# Fitting a minibinder to FabZ

A glutamate sits among oily side chains on the dehydratase FabZ, bringing a negative charge to a largely hydrophobic patch. Our target is this enzyme, 3-hydroxyacyl-[acyl-carrier-protein] dehydratase from Idiomarina loihiensis, and our binder is a 92-residue miniprotein. All the structures and binding effects we discuss come from a predictive model, with none measured at the bench.

Here is the target: MKITESGFDIQGVLDLLPHRYPFLLIDRVIETNSKDSLHAIKNVTFNEPMFNGHFPAKPIFPGVLLLEAIAQACGLLGFKITESKKNANDLYLFAGIDNARFKRQVIPGDTVDFFVTFEKERRGIWKFTGRAEVDGDVACTAEIICARREV

And here is the starting binder: GDEYEVKVFKTKDGIEVRYVKRTSEDGKALAVSILAMKGNKTVLFDAHIDEEIAYATRIVFKDGKIVKVYSTDDKDDVKKLIKDELNEYGLQ

Folding the sequences together gives this model.
């Protein structure tokens, strides 16, 4: 999927998130209004670390990594919301999750679309909603809680 | 539908844990995924068991590099690994 004018490539993601190989799970940001919404993607391939060393009969991208990816997309939105402010270098640490639902499995060959929305902030606790979609079908939804940490 | 148990927490020893467990509606399929992180060490555990297949993979990373991999498709071994990994993080 093409990056829009408000989006950015992997270098932009690397500039904002501290995560690195093999646990940086966002490939592109397609678009964001830098206010309350962001759309990002990950391409899932058979080269993922969990497929190392054996031929699983059913290669499925782990649910825990799908949630982690949603949280990383939320962190990207947090940075975009605050990038013009004094706290632009603060970290958004994944601190909790509520109401997680999984509706379909994610497998090699899938491109996952992450749609995250900022809900509210209170005393450094940032709440988001997020969903992961494959081919327009919802794979996962969750409410994500991040703690903002000054660096 | 399927039942999901999801937890995000930090152990007393300072290990940050993300955990997802799926139990099928009929109780015949179980999947567990765990991401556990402390300092430069990360453990990724992924396991599935149903009536037809079983697999588990446990990967240890240090500084982003794989330093240990264990994989199995033996159903009894998968059951033991799931039990041991859950006990490791107090997840039962």
């Amino acid at each position: 999927m093409k990056i829009t004018e408000s989006g950015f490539d992997i270098q932009g993601v690397l500039d904002l998130l501290p995560h690195r190989y093999p646990f940086l799970l966002i490939d592109r940001v397609i678009e964001t209004n830098s206010k309350d919404s962001l759309h990002a993607i990950k391409n899932v391939t058979f080269n993922e670390p969990m497929f190392n060393g054996h031929f699983p009969a059913k290669p499925i991208f782990p649910g825990v990594l799908l949630l982690e990816a949603i949280a990383q997309a939320c962190g990207l939105l947090g940075f975009k919301i605050t990038e013009s402010k004094k706290n632009a270098n603060d970290l958004y640490l994944f601190a909790g999750i509520d109401n997680a639902r999984f509706k379909r499995q994610v497998i090699p060959g899938d491109t996952v679309d992450f749609f995250v929305t900022f809900e509210k902030e209170r005393r450094g606790i940032w709440k988001f909603t997020g969903r992961a979609e494959v081919d327009g079908d919802v794979a996962c939804t969750a409410e994500i809680i991040c703690a903002r940490r000054e660096v | 539908g399927d039942e999901y148990e999801v937890k995000v927490f930090k152990t007393k020893d300072g290990i940050e844990v993300r955990y997802v467990k799926r139990t099928s509606e009929d109780g015949k399929a179980l999947a567990v995924s765990i991401l556990a992180m402390k300092g430069n060490k990360t453990v990724l555990f992924d396991a599935h068991i149903d009536e037809e297949i079983a697999y588990a993979t446990r990967i240890v990373f240090k500084d982003g590099k794989i330093v240990k991999v264990y994989s199995t498709d033996d159903k009894d071994d998968v059951k033991k690994l799931i039990k041991d990994e859950l006990n490791e993080y107090g997840l039962q």

That glutamate is the target's E68, on a helix with V64 and L65. To one side lie its strand residues F94 to I97, followed by A100 and F102. To the other lie loops carrying P22, F23, P49 and M50. The binder covers this surface with its β-strands. Each candidate is made from, and compared with, the best design so far, which we call the baseline.

## K10Q

We begin with K10Q in the binder's first strand, and it is computed to be favorable. Neither lysine nor glutamine makes steady contact with the target, and elsewhere binder I53 loses its packing on target K58. The substitution removes a positive charge, but the contacts do not explain the gain. Q10 enters the baseline.

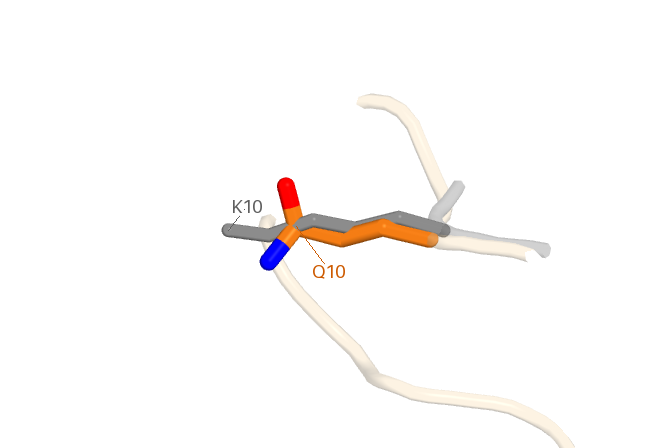
K10Q, with the old side chain gray and the new one orange; target residues are blue in these close-ups, though none is near enough to appear here. Each close-up shows one of several predicted models, with close polar atoms joined by dashes; the text goes by what most predictions agree on, which may be fewer bonds.

## R18Y and S33T

Combining R18Y in strand 2 with S33T in strand 3 is computed to be strongly unfavorable. In the baseline, R18 lies against target V64 and F94 and forms a salt bridge with E68, while S33 hydrogen-bonds to the backbone of V64. The candidate cannot be placed on the target with confidence. A rigid ring or an added branch might crowd the helix, but we cannot separate the two, and neither is kept.

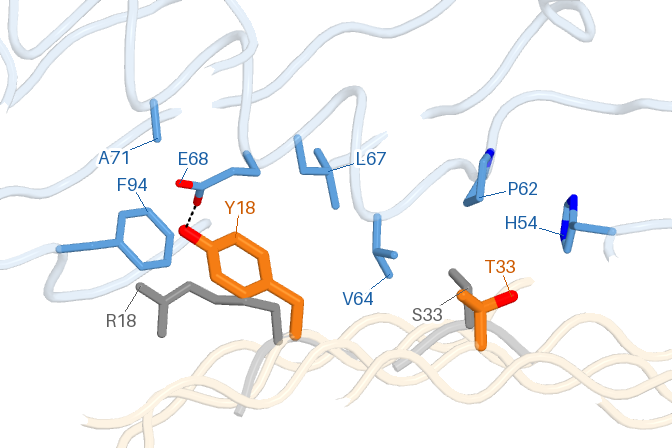
R18Y and S33T, with target residues including V64, E68 and F94.

## L35I and F61I

The next candidate pairs L35I in strand 3 with F61I in strand 5, and is computed to be highly unfavorable. Like the leucine, I35 meets target F23, V64, L65 and E68. But where F61 covers target P22, F23 and P49, I61 reaches only P22. Losing a broad ring against prolines and an aromatic may cost packing, although either substitution could contribute. The baseline stands.

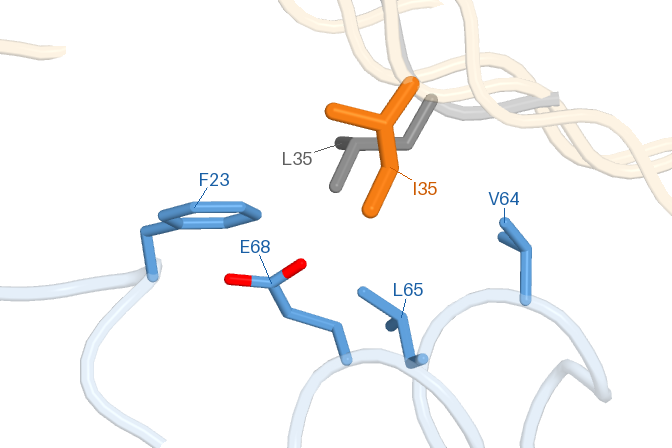
L35I beside target F23, V64, L65 and E68.

## R22I

R22I, in strand 2, is computed to be favorable. The arginine has no lasting partner, whereas isoleucine packs against target F102. Binder Y4 also gains contact with target R101 and a hydrogen bond to the backbone of F102. A branched hydrocarbon suits both a β-strand and a phenyl neighbor, which plausibly firms up this edge of the interface. We carry I22 forward.

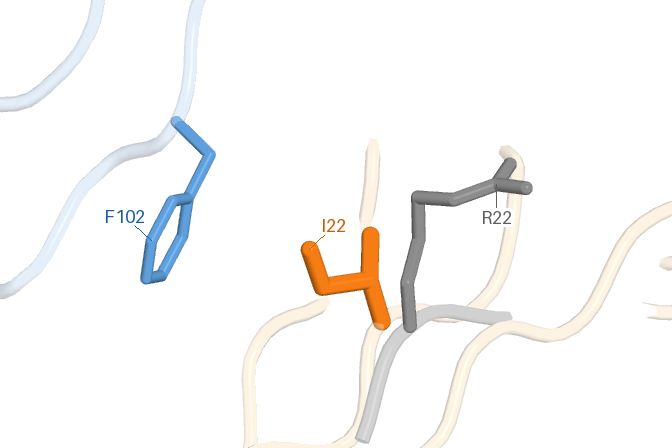
R22I next to target F102.

## L35I

On its own, L35I is computed to be unfavorable. This time isoleucine holds target V64 and L65 but loses F23 and E68, and binder R18 slips off V64. The two side chains are isomers, so shape is the likely issue: leucine branches farther from the backbone and may fill this space better. We retain L35.

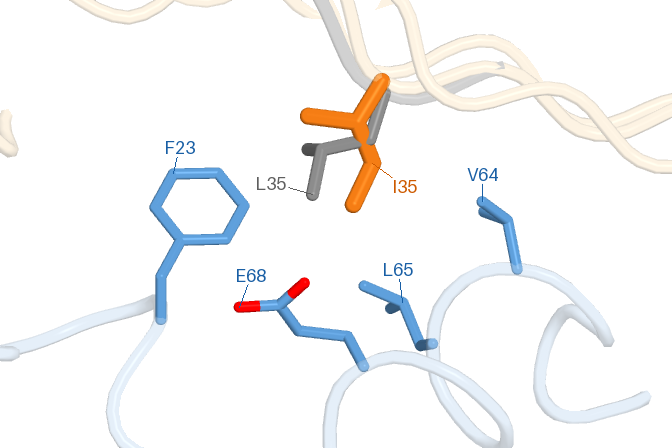
L35I with target F23, V64, L65 and E68 around it.

## I22L and L35E

Together, I22L and L35E are computed to be very unfavorable. No reliable binding arrangement emerges, so we have no new contacts to compare with I22 on target F102 or L35 on the target helix. A carboxylate among hydrophobic residues and beside target E68 would be expected to pay for both burial and repulsion. That makes L35E the natural suspect, though it is not isolated. Both are dropped.

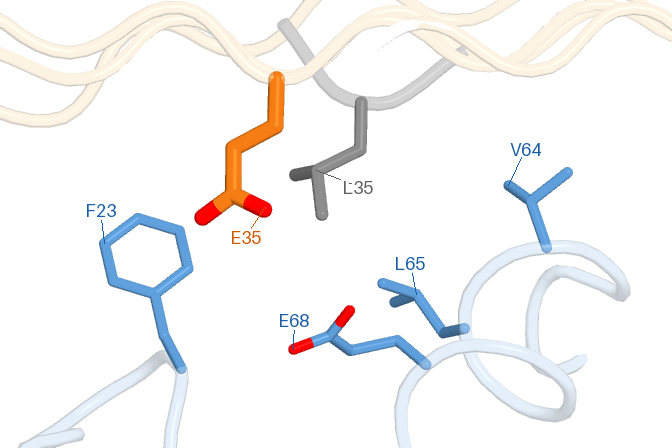
L35E and target residues F23, V64, L65 and E68.

## L44M

In strand 4, L44M is computed to be unfavorable. Leucine spans target M50 and L65; methionine keeps L65 but trades M50 for P62 and V64. Touching more residues need not mean fitting better, and the flexible chain may leave the space beside M50 poorly filled. Leucine stays.

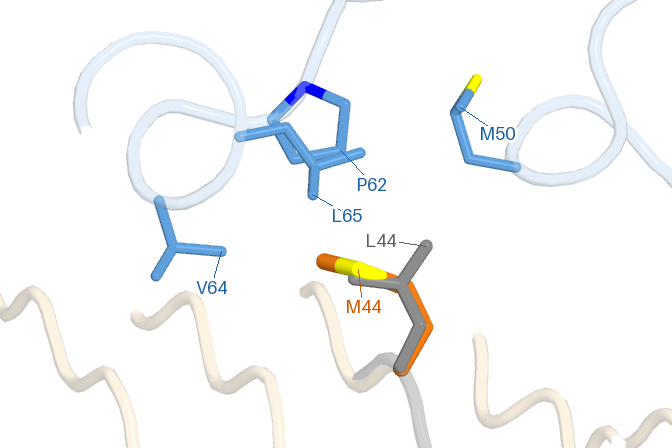
L44M among target M50, P62, V64 and L65.

## I59E

I59E, in strand 5, is computed to be roughly neutral. Glutamate rests on target M50 just as isoleucine does, perhaps using its methylenes while its charge stays in water. This position appears to tolerate a polar tip, but the baseline keeps I59.

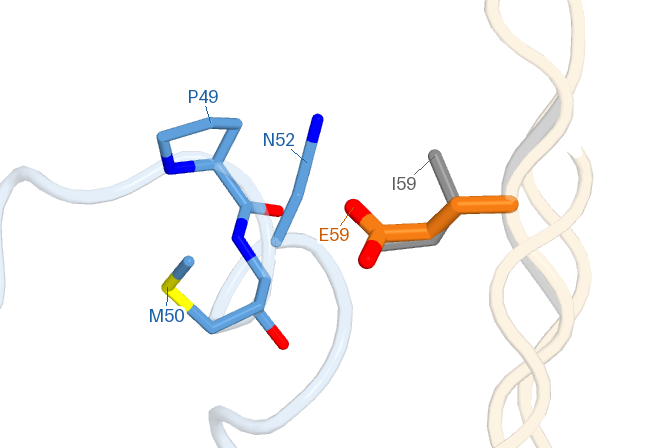
I59E near target P49, M50 and N52.

## V6I and R18H

With V6I in strand 1 and R18H, the result is computed to be sharply unfavorable. I6 keeps target I97 and A100 and adds L67. H18 still touches target F94 and hydrogen-bonds to E68, but the salt bridge and the V64 contact are gone. Histidine may be a poor match for arginine's reach, or the larger I6 may crowd its neighbors. We keep neither.

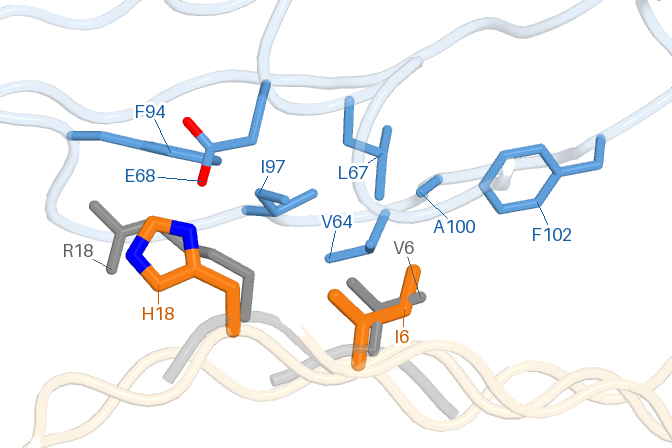
V6I and R18H, with target residues including V64, L67, E68, F94 and I97.

## Y4V and V6A

Y4V and V6A shrink two neighbors on strand 1, and the pair is computed to be favorable. Y4 lies on target R101 and F102, with a hydrogen bond to the latter's backbone; V4 gives up that bond and packs on A100 and F102. A6 retains target I97 but releases A100. Farther away, binder I53 meets target K58 and binder D73 meets target F55.

Smaller side chains may let the sheet settle more comfortably, with V4 taking over the A100 contact. The credit belongs to the pair, and both join the baseline.

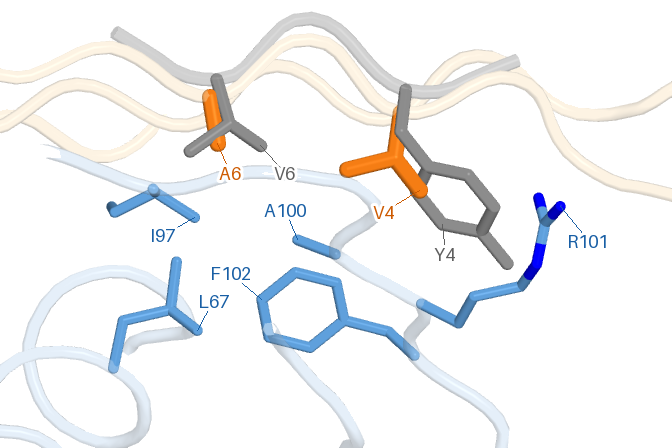
Y4V and V6A facing target L67, I97, A100, R101 and F102.

## S33Q and K79R

Making S33Q along with K79R, in the binder's helix, is computed to be about neutral. Q33 keeps serine's contacts with target V64, adds packing on P62 and hydrogen-bonds to the backbone of G63. Meanwhile binder L35 loses target V64 and binder D46 loses target P62, so gains and losses may cancel. Position 79 has no steady partner either way. The baseline is unchanged.

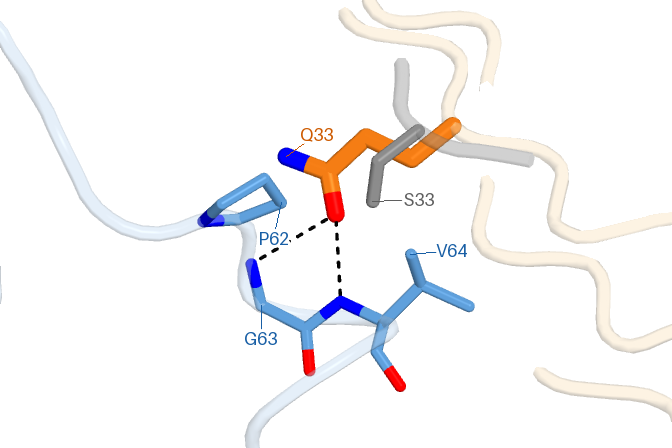
S33Q beside target P62, G63 and V64.

## S71N

For S71N in strand 6, the effect is computed to be essentially neutral. Serine touches target F55, while asparagine lies on H54 and hydrogen-bonds to the backbone of N52. Binder V69 and D73 lose their contacts with the same loop. This looks like an even exchange at the rim, and S71 remains.

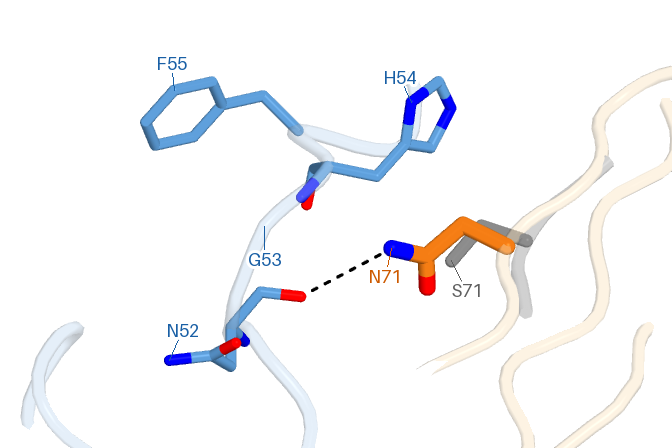
S71N along target N52, G53, H54 and F55.

## R18I and F61Y

R18I with F61Y is computed to make little difference. I18 cannot form a salt bridge, yet it packs on target V64, E68 and F94. Y61 keeps a ring against target P22 and F23, though it loses P49, and binder D46 gains a hydrogen bond to target H54. So the salt bridge seems dispensable in this combination, perhaps because isoleucine still fills the space, although other changes could be compensating. Neither substitution is adopted.

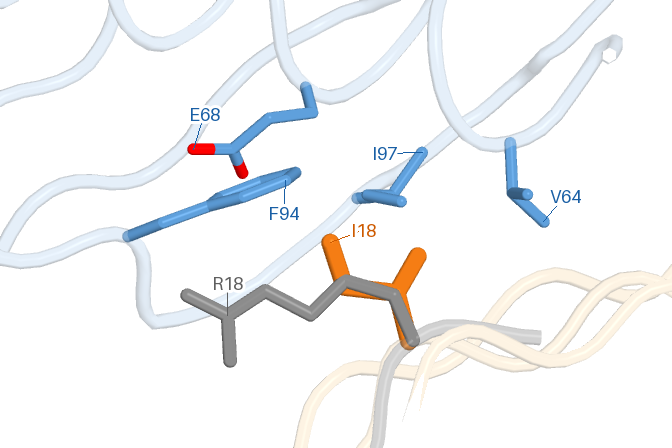
R18I with target V64, E68, F94 and I97.

## S33Q

Taken alone, S33Q is again computed to be neutral. Glutamine makes the same additions at target P62 and G63, and binder L35 and D46 suffer the same losses. An extra hydrogen bond seems to buy little when the longer side chain displaces its neighbors' packing. We stay with serine.

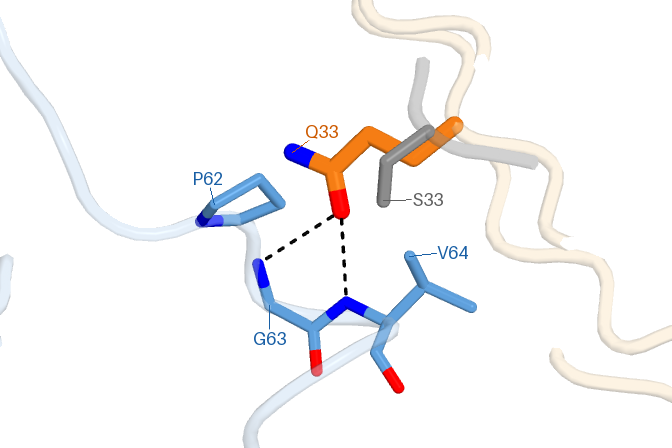
S33Q against target P62, G63 and V64.

## R18A

The single substitution R18A is computed to be unfavorable. Alanine only grazes target V64, leaving both the F94 packing and the E68 salt bridge behind. Set beside the isoleucine candidate, this suggests that arginine is useful for its hydrocarbon stem, and not only for its charge. R18 is retained.

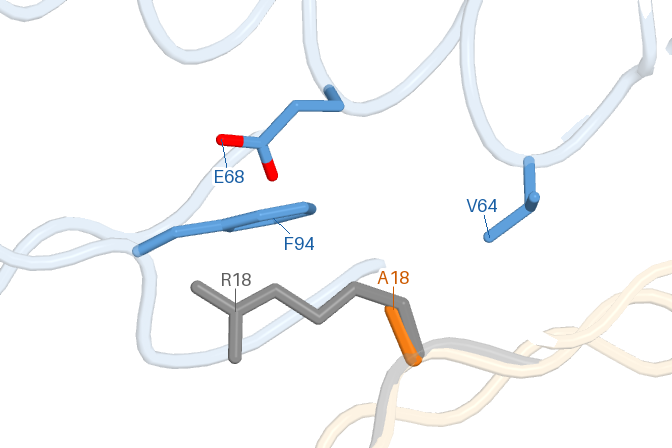
R18A opposite target V64, E68 and F94.

## T57E and F61I

Two strand 5 substitutions, T57E and F61I, are together computed to be unfavorable. T57 brushes target N52, and E57 merely skims the loop from P49 to G53. I61 holds target P22 and F23 but misses P49. Since Y61 also misses P49 in a neutral candidate, the absent ring is a more plausible concern than that contact. Still, F61I never appears alone, and the new charge may matter. Both are set aside.

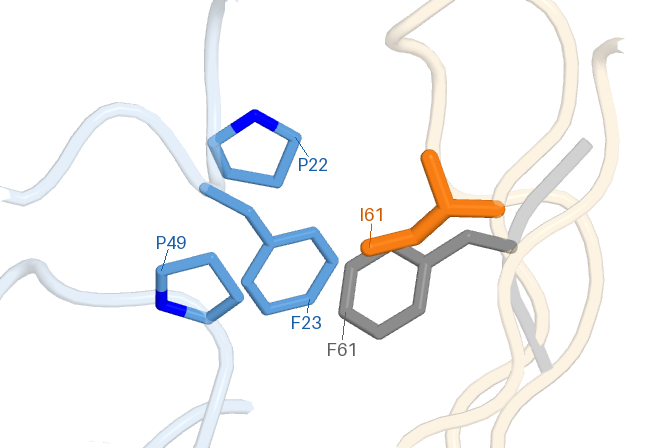
F61I near target P22, F23 and P49.

## G1D

At the binder's N terminus, G1D is computed to be about neutral. Glycine has no steady contact, while aspartate forms a salt bridge with target R101. An ion pair on a presumably mobile, exposed end competes with water, which may explain why it adds so little. G1 stays.

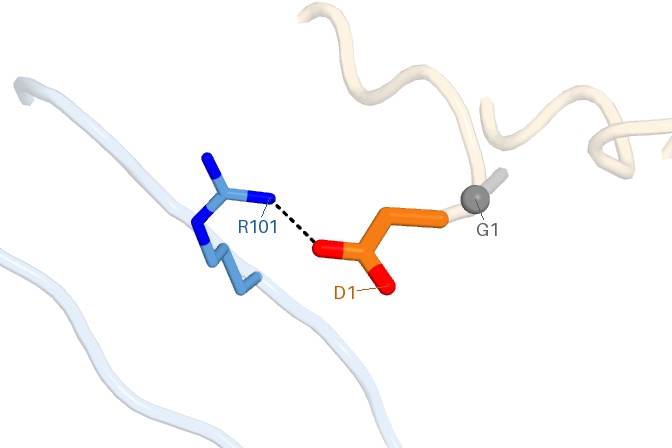
G1D beside target R101.

## L44A and D50S

The pairing of L44A with the loop substitution D50S is computed to be strongly unfavorable. A44 loses target M50 and makes only glancing contact with V64 and L65. The binder shifts, pulling V4 off target A100 and F102, and V8 off target I97. Binder position 50 has no steady contact before or after, so the hollow left by leucine is the likelier cause, though an effect on the loop remains possible. We keep neither.

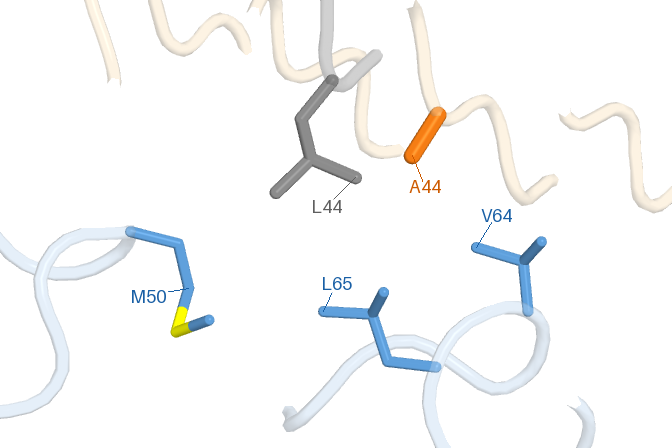
L44A with target M50, V64 and L65.

## What this target wants

The best design overall comes from the Y4V and V6A candidate, which also carries K10Q and R22I. Its predicted binding is far better than that of the start, and its interface is modelled with confidence.

Here is its sequence: GDEVEAKVFQTKDGIEVRYVKITSEDGKALAVSILAMKGNKTVLFDAHIDEEIAYATRIVFKDGKIVKVYSTDDKDDVKKLIKDELNEYGLQ

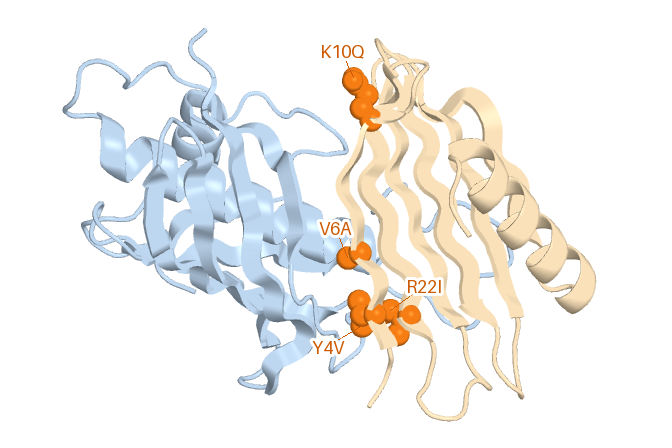
The final complex, with the target pale blue, the binder pale orange and the side chains that differ from the start as orange spheres.

The predictions favor a well-fitted hydrophobic center. Binder L35 covers target F23 and the helix at V64, L65 and E68, while binder L44 bridges target M50 and L65. Leucine is preferred over the alternatives tried at both. Binder position 18 appears to need enough side chain to reach target V64 and F94, with arginine also pairing with E68. An aromatic at binder position 61 seems to suit target P22 and F23.

Toward the target's strand, the predictions favor compact nonpolar residues: binder V4 and A6 together, alongside V8, with I22 on target F102. Binder Q10 is preferred for reasons the contacts leave open.

Extra polar contacts at binder positions 1, 33 and 71 bring no predicted gain. The predictions argue against trimming position 18 to alanine and, less certainly because these substitutions come in pairs, against a ring at 18, an acid at 35, alanine at 44 or isoleucine at 61.